Target, a DUF952 domain-containing protein from Bacillales (possibly one domain of a longer protein): MQDSIIYCMVPKTYWEKWMDKDHYLPRDYEQEGFIHATKGDELLEKVANRVYAQFDEELYVLVVDETKTTSEVKYEAAKDGLLYPHIYGPLNQEAIVDIKQMNRIDGQWRLGTSIR
Starting binder, a minibinder of 82 residues: DEKELFNYIVKNILKLTPEEFDELIDELLDLLGIKDPEEKKKFRKFFRDIQKELEEDYNSGMTESEVRFKFINVVYSKLGLQ

Predicted starting complex, target first:
């Protein structure tokens, strides 16, 4: 795993609205002012099973190189005491170096393989 | 309009009583043109369960931002919002 890689989970159908644009903004950007991201495969799966537990559509993972983002990435503490990267502004397409699918295995989200 | 109402519900998701939440959901369904009584009843039950789940999630350590994020995605999936 590269040290600069962070993950943004996104519903497939929503990503399809943004994939041909020069940037990406999540559904909650207007409310939050930043894009949620997660560092590390294990934590990503924990967050998916926390936040997307009841989600029954296809779920993609934007694989982001934070050294290529044009918007600032800040690591901020959450209630669980862990630091999470937050992207303050639009996510430029050049920073998205891969897209992976999350798979539902035995009722649990697991990080899957590249869809590219 | 339904977008303003939805944003209000999201902003206040952890502050609304069950009664307040149910009333606002009924109003949202009306604004979305969901008029079939049996369909409305199913949505009301679904969202009742969702509010309870979100409160349990928050009490178990989920952040307010994560709660809002989860609610938004569930609603978009369930109601077909953009």
């Amino acid at each position: 795993m590269q040290d600069s890689i962070i993950y943004c989970m996104v519903p497939k159908t929503y990503w399809e609205k943004w994939m041909d644009k020069d940037h990406y903004l999540p559904r909650d950007y207007e409310q939050e002012g930043f894009i949620h991201a997660t560092k590390g495969d294990e934590l990503l799966e924990k967050v998916a099973n926390r936040v997307y537990a009841q989600f029954d559509e296809e779920l993609y993972v934007l694989v982001v190189d934070e050294t290529k983002t044009t918007s600032e990435v800040k690591y901020e503490a959450a209630k669980d005491g862990l630091l999470y990267p937050h992207i303050y502004g639009p996510l430029n397409q050049e920073a998205i170096v891969d897209i992976k699918q999350m798979n539902r295995i035995d009722g649990q989200w697991r990080l899957g393989t590249s869809i590219r | 309009d339904e977008k303003e109402l939805f944003n209000y519900i999201v902003k206040n998701i952890l502050k609304l009583t069950p009664e307040e939440f149910d009333e606002l959901i009924d109003e949202l369904l009306d604004l979305l043109g969901i008029k079939d009584p049996e369909e409305k009843k199913k949505f009301r039950k679904f969202f009742r369960d969702i509010q309870k789940e979100l409160e349990e999630d928050y009490n178990s350590g989920m952040t307010e931002s994560e709660v809002r994020f989860k609610f938004i995605n569930v609603v978009y999936s369930k109601l077909g919002l953009q």

Where on the target does the binder sit? The modelled site combines helix residues K17, Q31, E32, R50 and V51, strand residues M9, P11 and A78, and loop residues R27, D28, F34, H36, Y52, Q54, F55, D56, E57, K79 and D80. It is a mixed surface, with positive charge at R27, R50 and K79, negative charge at E32, D28, E57 and D80, and aromatic or nonpolar patches around V51, Y52 and F55. The binder meets it mainly through its third and fourth helices and the short loop between them. In the starting design, helix 4 supplies most of the contacts: R68 pairs with the target's E32, F69 lies against D28, H36, V51 and Y52, and N73 hydrogen-bonds to R27.

Structures and outcomes alike are computed by a prediction model, not measured, and real binding may differ. Each step below tries one mutation on the baseline, meaning the best design so far.

How would you rate G61I as a modification to the binder's binding?
Prediction: beneficial, most likely, and by a wide margin over the starting design. Position 61 is at the end of helix 3, where glycine has no side chain and only grazes the target's K79. Isoleucine rests against R50 and D80 instead. Nearby, the backbones of Y58 and M62 gain hydrogen bonds to K79, while N7 loses its hydrogen bond to Q31, S65 loses its own to E32, and T63 no longer touches K79. A likely reason for the gain is the nonpolar surface that isoleucine adds where glycine offers none. G61I is carried forward into the baseline.

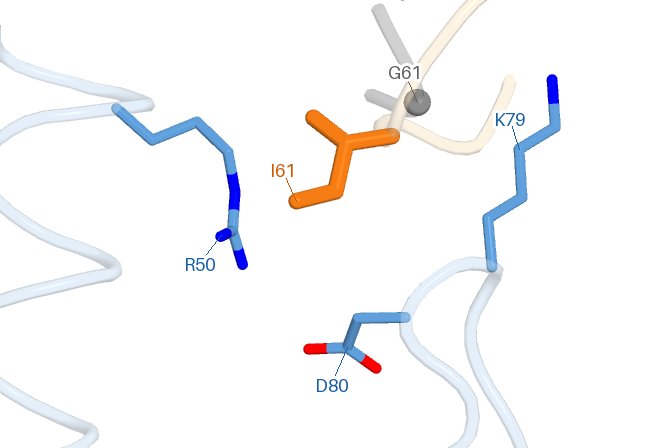
Close-up of G61I, with the old side chain in gray, the new one in orange and the target's R50, K79 and D80 in blue. These views use one predicted model apiece and draw its polar contacts as dashes; a bond that most other predictions lack is treated as absent in the text.

Which tag fits the S77A variant: better, worse or tie?
Prediction: worse than the baseline. S77 is near the end of helix 4, against the target's F55. A77 still touches F55 and also reaches E57, so the modelled contacts alone do not account for the drop. One plausible factor is polarity: alanine lacks the hydroxyl group, so it cannot make the side-chain hydrogen bond to E57 that serine makes in the starting design. The baseline keeps S77.

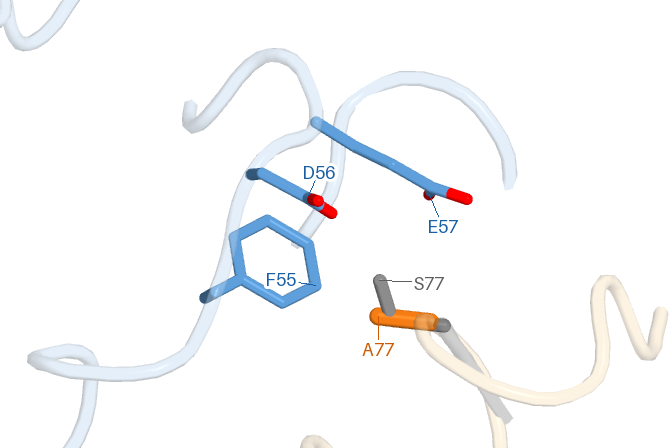
Close-up of S77A beside the target's F55, D56 and E57.

What is the expected binding outcome of N73E?
Prediction: probably diminished binding, by a large amount. N73 is on the target-facing side of helix 4, where it hydrogen-bonds to R27 and lies against Y52. With glutamate there, the model does not settle on a reliable placement of the binder, so there are no trustworthy new contacts to read. The result is surprising on charge alone, since a negative side chain should suit the positive R27, and the contacts offer no explanation. N73 stays in the baseline.

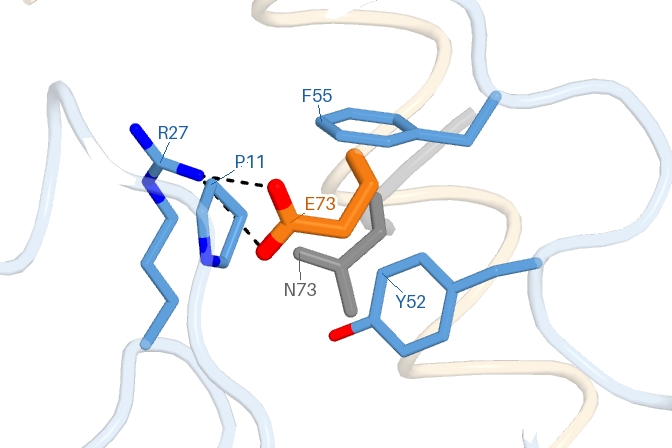
Close-up of N73E with the target's P11, R27, Y52 and F55.

Would you label the N7R variant a gain, a loss or neutral with respect to binding?
Prediction: neutral, with binding about level with the baseline. N7 is in helix 1, at the margin of the interface, and in the current baseline it makes only slight contact with the target's Q31. R7 makes no lasting contact with the target at all. Since little is at stake here before or after the change, a large difference in side-chain size and charge probably has little to act on. The mutation is not carried forward, and N7 remains.

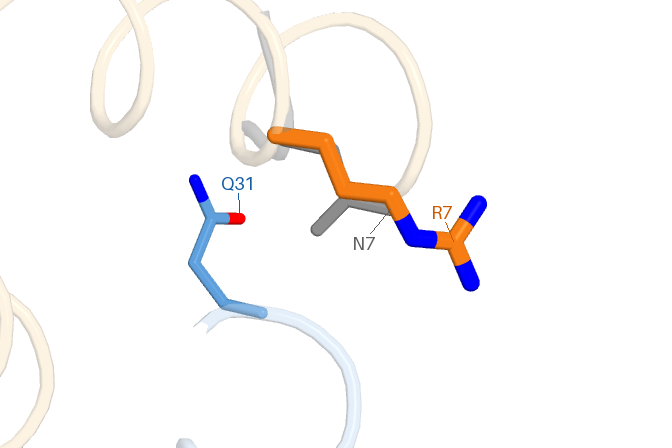
Close-up of N7R near the target's Q31.

Is binding to the target enhanced by the F69T variant?
Prediction: no, strongly diminished. F69 is in helix 4, and its aromatic ring touches D28, H36, V51 and Y52 together. Threonine is much smaller and has no ring, and the model finds no dependable placement for the variant. The likely reason is the loss of that broad nonpolar surface, which threonine is too small to replace. F69 stays.

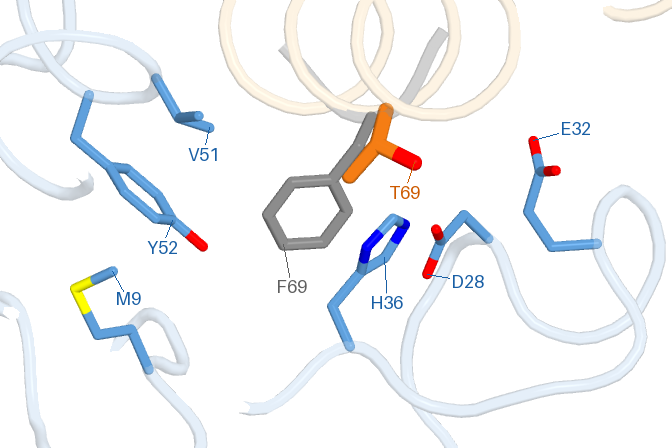
Close-up of F69T, the variant laid onto the earlier design's pose, with the target's M9, D28, E32, H36, V51 and Y52.

Were the binder to carry I50F, how would it fare against the target relative to the baseline?
Prediction: likely better than the baseline. I50 is in helix 3 and rests on the target's Q54. F50 touches the same residue, and V74 of helix 4 now reaches Q54 as well. Phenylalanine is larger than isoleucine, so the improvement may come from fuller coverage of Q54. I50F joins G61I in the baseline.

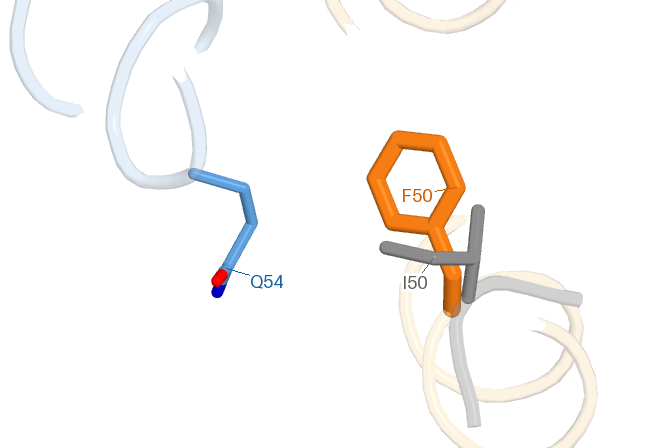
Close-up of I50F against the target's Q54.

How would you rate F50G as a modification to the binder's binding?
Prediction: harmful, most likely. This step returns to position 50 of helix 3, where F50 now covers the target's Q54. G50 makes no lasting contact with the target. V74 also loses its hold on Q54, and S77 loses its contact with E57. The simplest inference is that glycine, with no side chain, leaves Q54 uncovered. The baseline keeps F50.

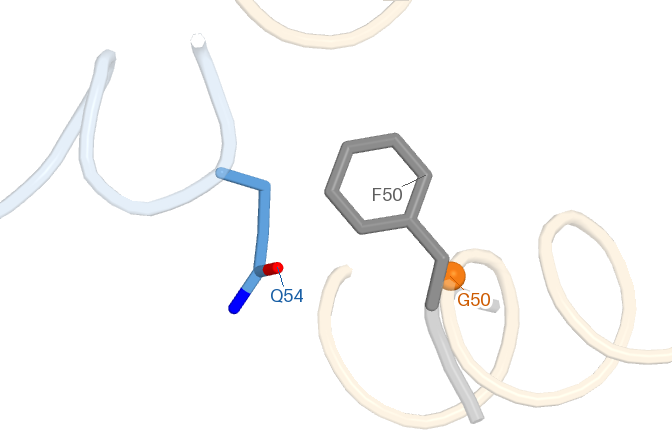
Close-up of F50G near the target's Q54.

Which tag suits the I61K variant: better, worse or tie?
Prediction: worse, and by a wide margin. I61, at the end of helix 3, touches the target's R50 and D80. K61 keeps R50 but drops D80, even though lysine and aspartate carry opposite charges. S77 gains a hydrogen bond to E57, which does not rescue the variant. A probable reason is that lysine brings positive charge close to R50, which is also positive, where isoleucine is neutral. I61 stays.

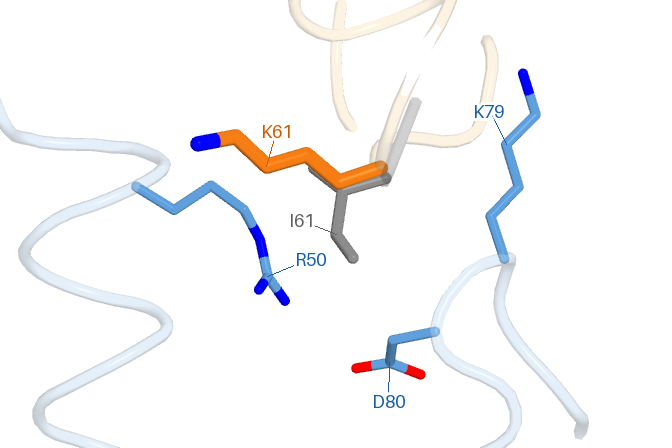
Close-up of I61K with the target's R50, K79 and D80.

What is the expected binding outcome of Y58Q?
Prediction: probably diminished binding. Y58 is in the last part of helix 3, and its backbone hydrogen-bonds to the target's K79. That bond survives in Q58, as it does not depend on the side chain. What disappears is the neighbouring bond from M62's backbone to K79, while S77 gains a hydrogen bond to E57. Glutamine lacks tyrosine's aromatic ring, which may matter for holding this stretch in place, but the contacts explain the drop only in part. Y58 is retained.

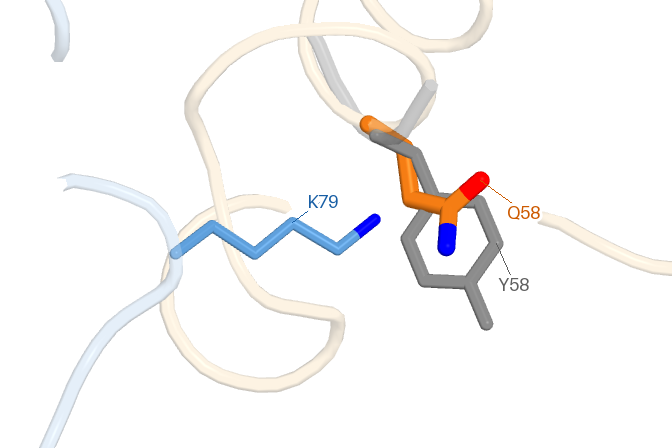
Close-up of Y58Q beside the target's K79.

Would you label the N73R variant a gain, a loss or neutral with respect to binding?
Prediction: a loss, and a large one. In the baseline, N73 of helix 4 still hydrogen-bonds to the target's R27 and lies against Y52. With arginine, the model gives no trustworthy placement of the binder. Charge offers a ready inference: R73 would set one positive side chain against another at R27. The baseline keeps N73.

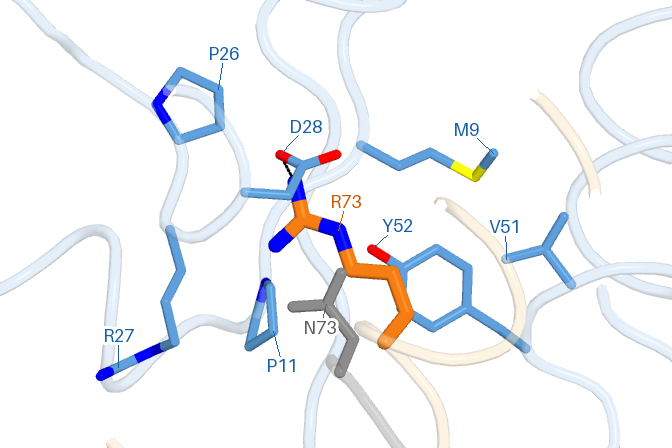
Close-up of N73R with the target's M9, P11, P26, R27, D28, V51 and Y52.

Is binding to the target enhanced by the N73E variant, now that the baseline carries F50?
Prediction: yes, enhanced. The same mutation fares far worse on the earlier baseline, which has I50. Here E73 forms a salt bridge with the target's R27, hydrogen-bonds to Y52 and touches both Y52 and P11. S77 exchanges its packing on E57 for a hydrogen bond to it, and F50 loses its contact with Q54. Opposite charges at E73 and R27 plausibly account for the gain, but the contacts do not show why the earlier attempt fails. N73E is carried forward.

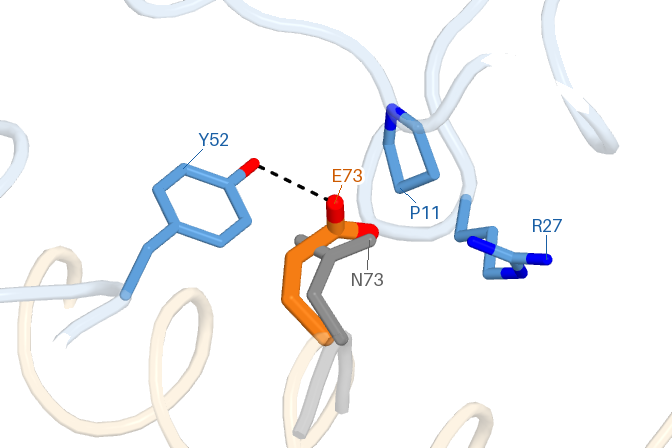
Close-up of N73E with the target's P11, R27 and Y52.

Were the binder to carry K70A, how would it fare against the target relative to the baseline?
Prediction: likely worse than the baseline. K70 is in helix 4, where its side chain hydrogen-bonds to the backbone of the target's R50 and lies along R50 and V51. A70 touches only V51. F50 regains Q54 and E66 forms a salt bridge with R50, but E73 loses its hydrogen bond to Y52. Alanine is short and nonpolar, so it cannot replace lysine's hydrogen bond, and the gains elsewhere do not seem to compensate. K70 stays.

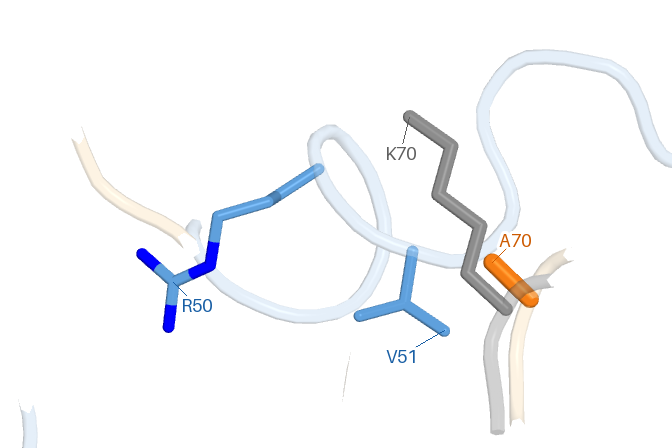
Close-up of K70A with the target's R50 and V51.

How would you rate R68K as a modification to the binder's binding?
Prediction: harmful, most likely, and severely so. R68 is in helix 4, where it forms a salt bridge with the target's E32 and lies against Q31. Lysine keeps the positive charge, yet the model no longer finds a reliable placement. This suggests that charge alone is not enough here, and that arginine's larger, flatter head group matters as well. R68 remains in the baseline.

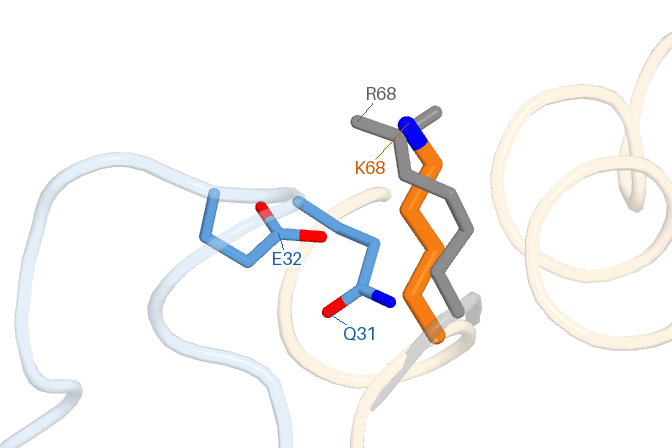
Close-up of R68K with the target's Q31 and E32.

Which tag belongs on the M62W variant: better, worse or tie?
Prediction: worse than the baseline. M62 is in the loop between helices 3 and 4, touching the target's R50 and V51, with its backbone hydrogen-bonded to K79. W62 still covers R50 and V51 but loses the backbone bond. I61's backbone gains hydrogen bonds to the backbones of K79 and D80, and S65's backbone gains one to H36. Against that, E53 loses its hydrogen bond to Q54, T63 leaves A78, and F69 leaves Y52. Tryptophan's bulk probably disturbs its neighbours more than its extra surface helps. M62 stays.

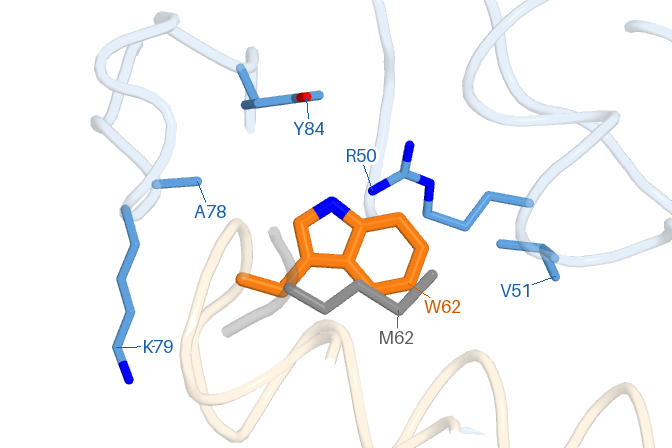
Close-up of M62W with the target's R50, V51, A78, K79 and Y84.

What is the expected binding outcome of E73K?
Prediction: probably diminished binding, by a large amount. E73 of helix 4 now holds a salt bridge with the target's R27, a hydrogen bond to Y52 and contact with P11. Lysine reverses its charge, and the model finds no dependable placement for the variant. As with arginine at this position, the likely problem is positive charge facing the positive R27. The baseline keeps E73.

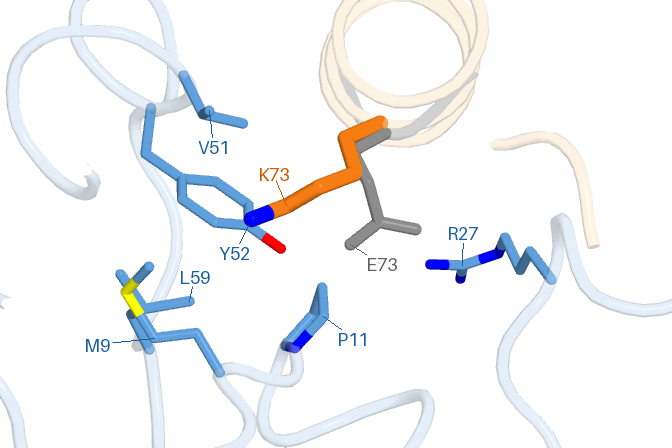
Close-up of E73K, the variant laid onto the earlier design's pose, with the target's M9, P11, R27, V51, Y52 and L59.

Would you label the E73D variant a gain, a loss or neutral with respect to binding?
Prediction: a gain over the baseline. Aspartate carries the same negative charge as glutamate on a shorter side chain. D73 keeps the salt bridge with the target's R27, the hydrogen bond to Y52 and the contacts with P11 and Y52. Elsewhere, F50 regains its contact with Q54, while Y58 no longer rests on K79. The shorter side chain may suit the space a little better, but the contacts at position 73 look the same and do not settle the matter. E73D is carried forward.

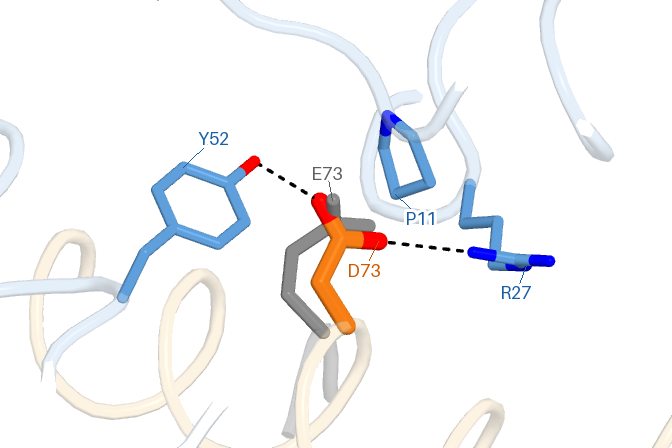
Close-up of E73D with the target's P11, R27 and Y52.

Which design stands as the overall best? It is the one carrying G61I, I50F and N73D, the last reached by way of glutamate, and it is predicted to bind far better than the starting design.
Final binder: DEKELFNYIVKNILKLTPEEFDELIDELLDLLGIKDPEEKKKFRKFFRDFQKELEEDYNSIMTESEVRFKFIDVVYSKLGLQ

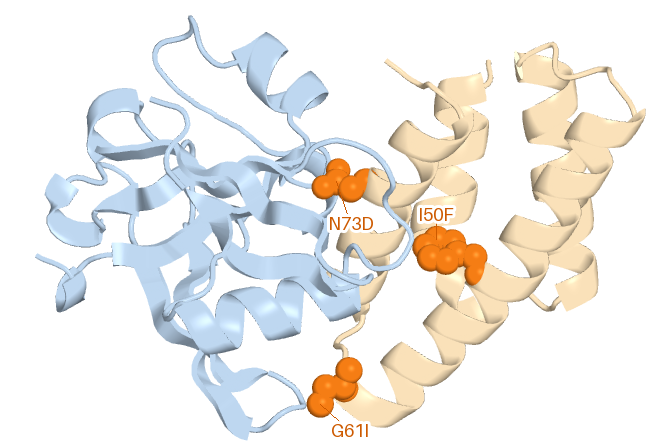
The whole final complex, with the target in pale blue, the binder in pale orange and the side chains that differ from the start shown as orange spheres.

What does this target want from a binder? The predictions favor a core on helix 4. F69 supplies a broad aromatic surface for D28, H36, V51 and Y52, and threonine is too small to stand in for it. R68 pairs with E32, and lysine is a poor substitute despite its equal charge. K70 reaches the backbone of R50, which alanine cannot do.

Position 73 faces R27 and is best filled by a negative side chain, with aspartate ahead of glutamate. Lysine and arginine are to be avoided there. Some doubt remains, because glutamate fails on the earlier baseline and succeeds only once F50 is present.

On helix 3, position 50 favors a large nonpolar side chain over Q54: phenylalanine does better than isoleucine, and glycine does worse than phenylalanine. Position 61 favors isoleucine beside R50 and D80, while glycine leaves the spot empty and lysine adds unwelcome positive charge. Tyrosine is preferred to glutamine at 58, methionine to tryptophan at 62 and serine to alanine at 77, though the contacts explain these preferences less fully. Position 7, at the margin, appears to matter little.

In short, the predictions favor matching charge to R27 and E32, covering Q54 and the V51 and Y52 patch with nonpolar side chains, and keeping added positive charge away from R27 and R50.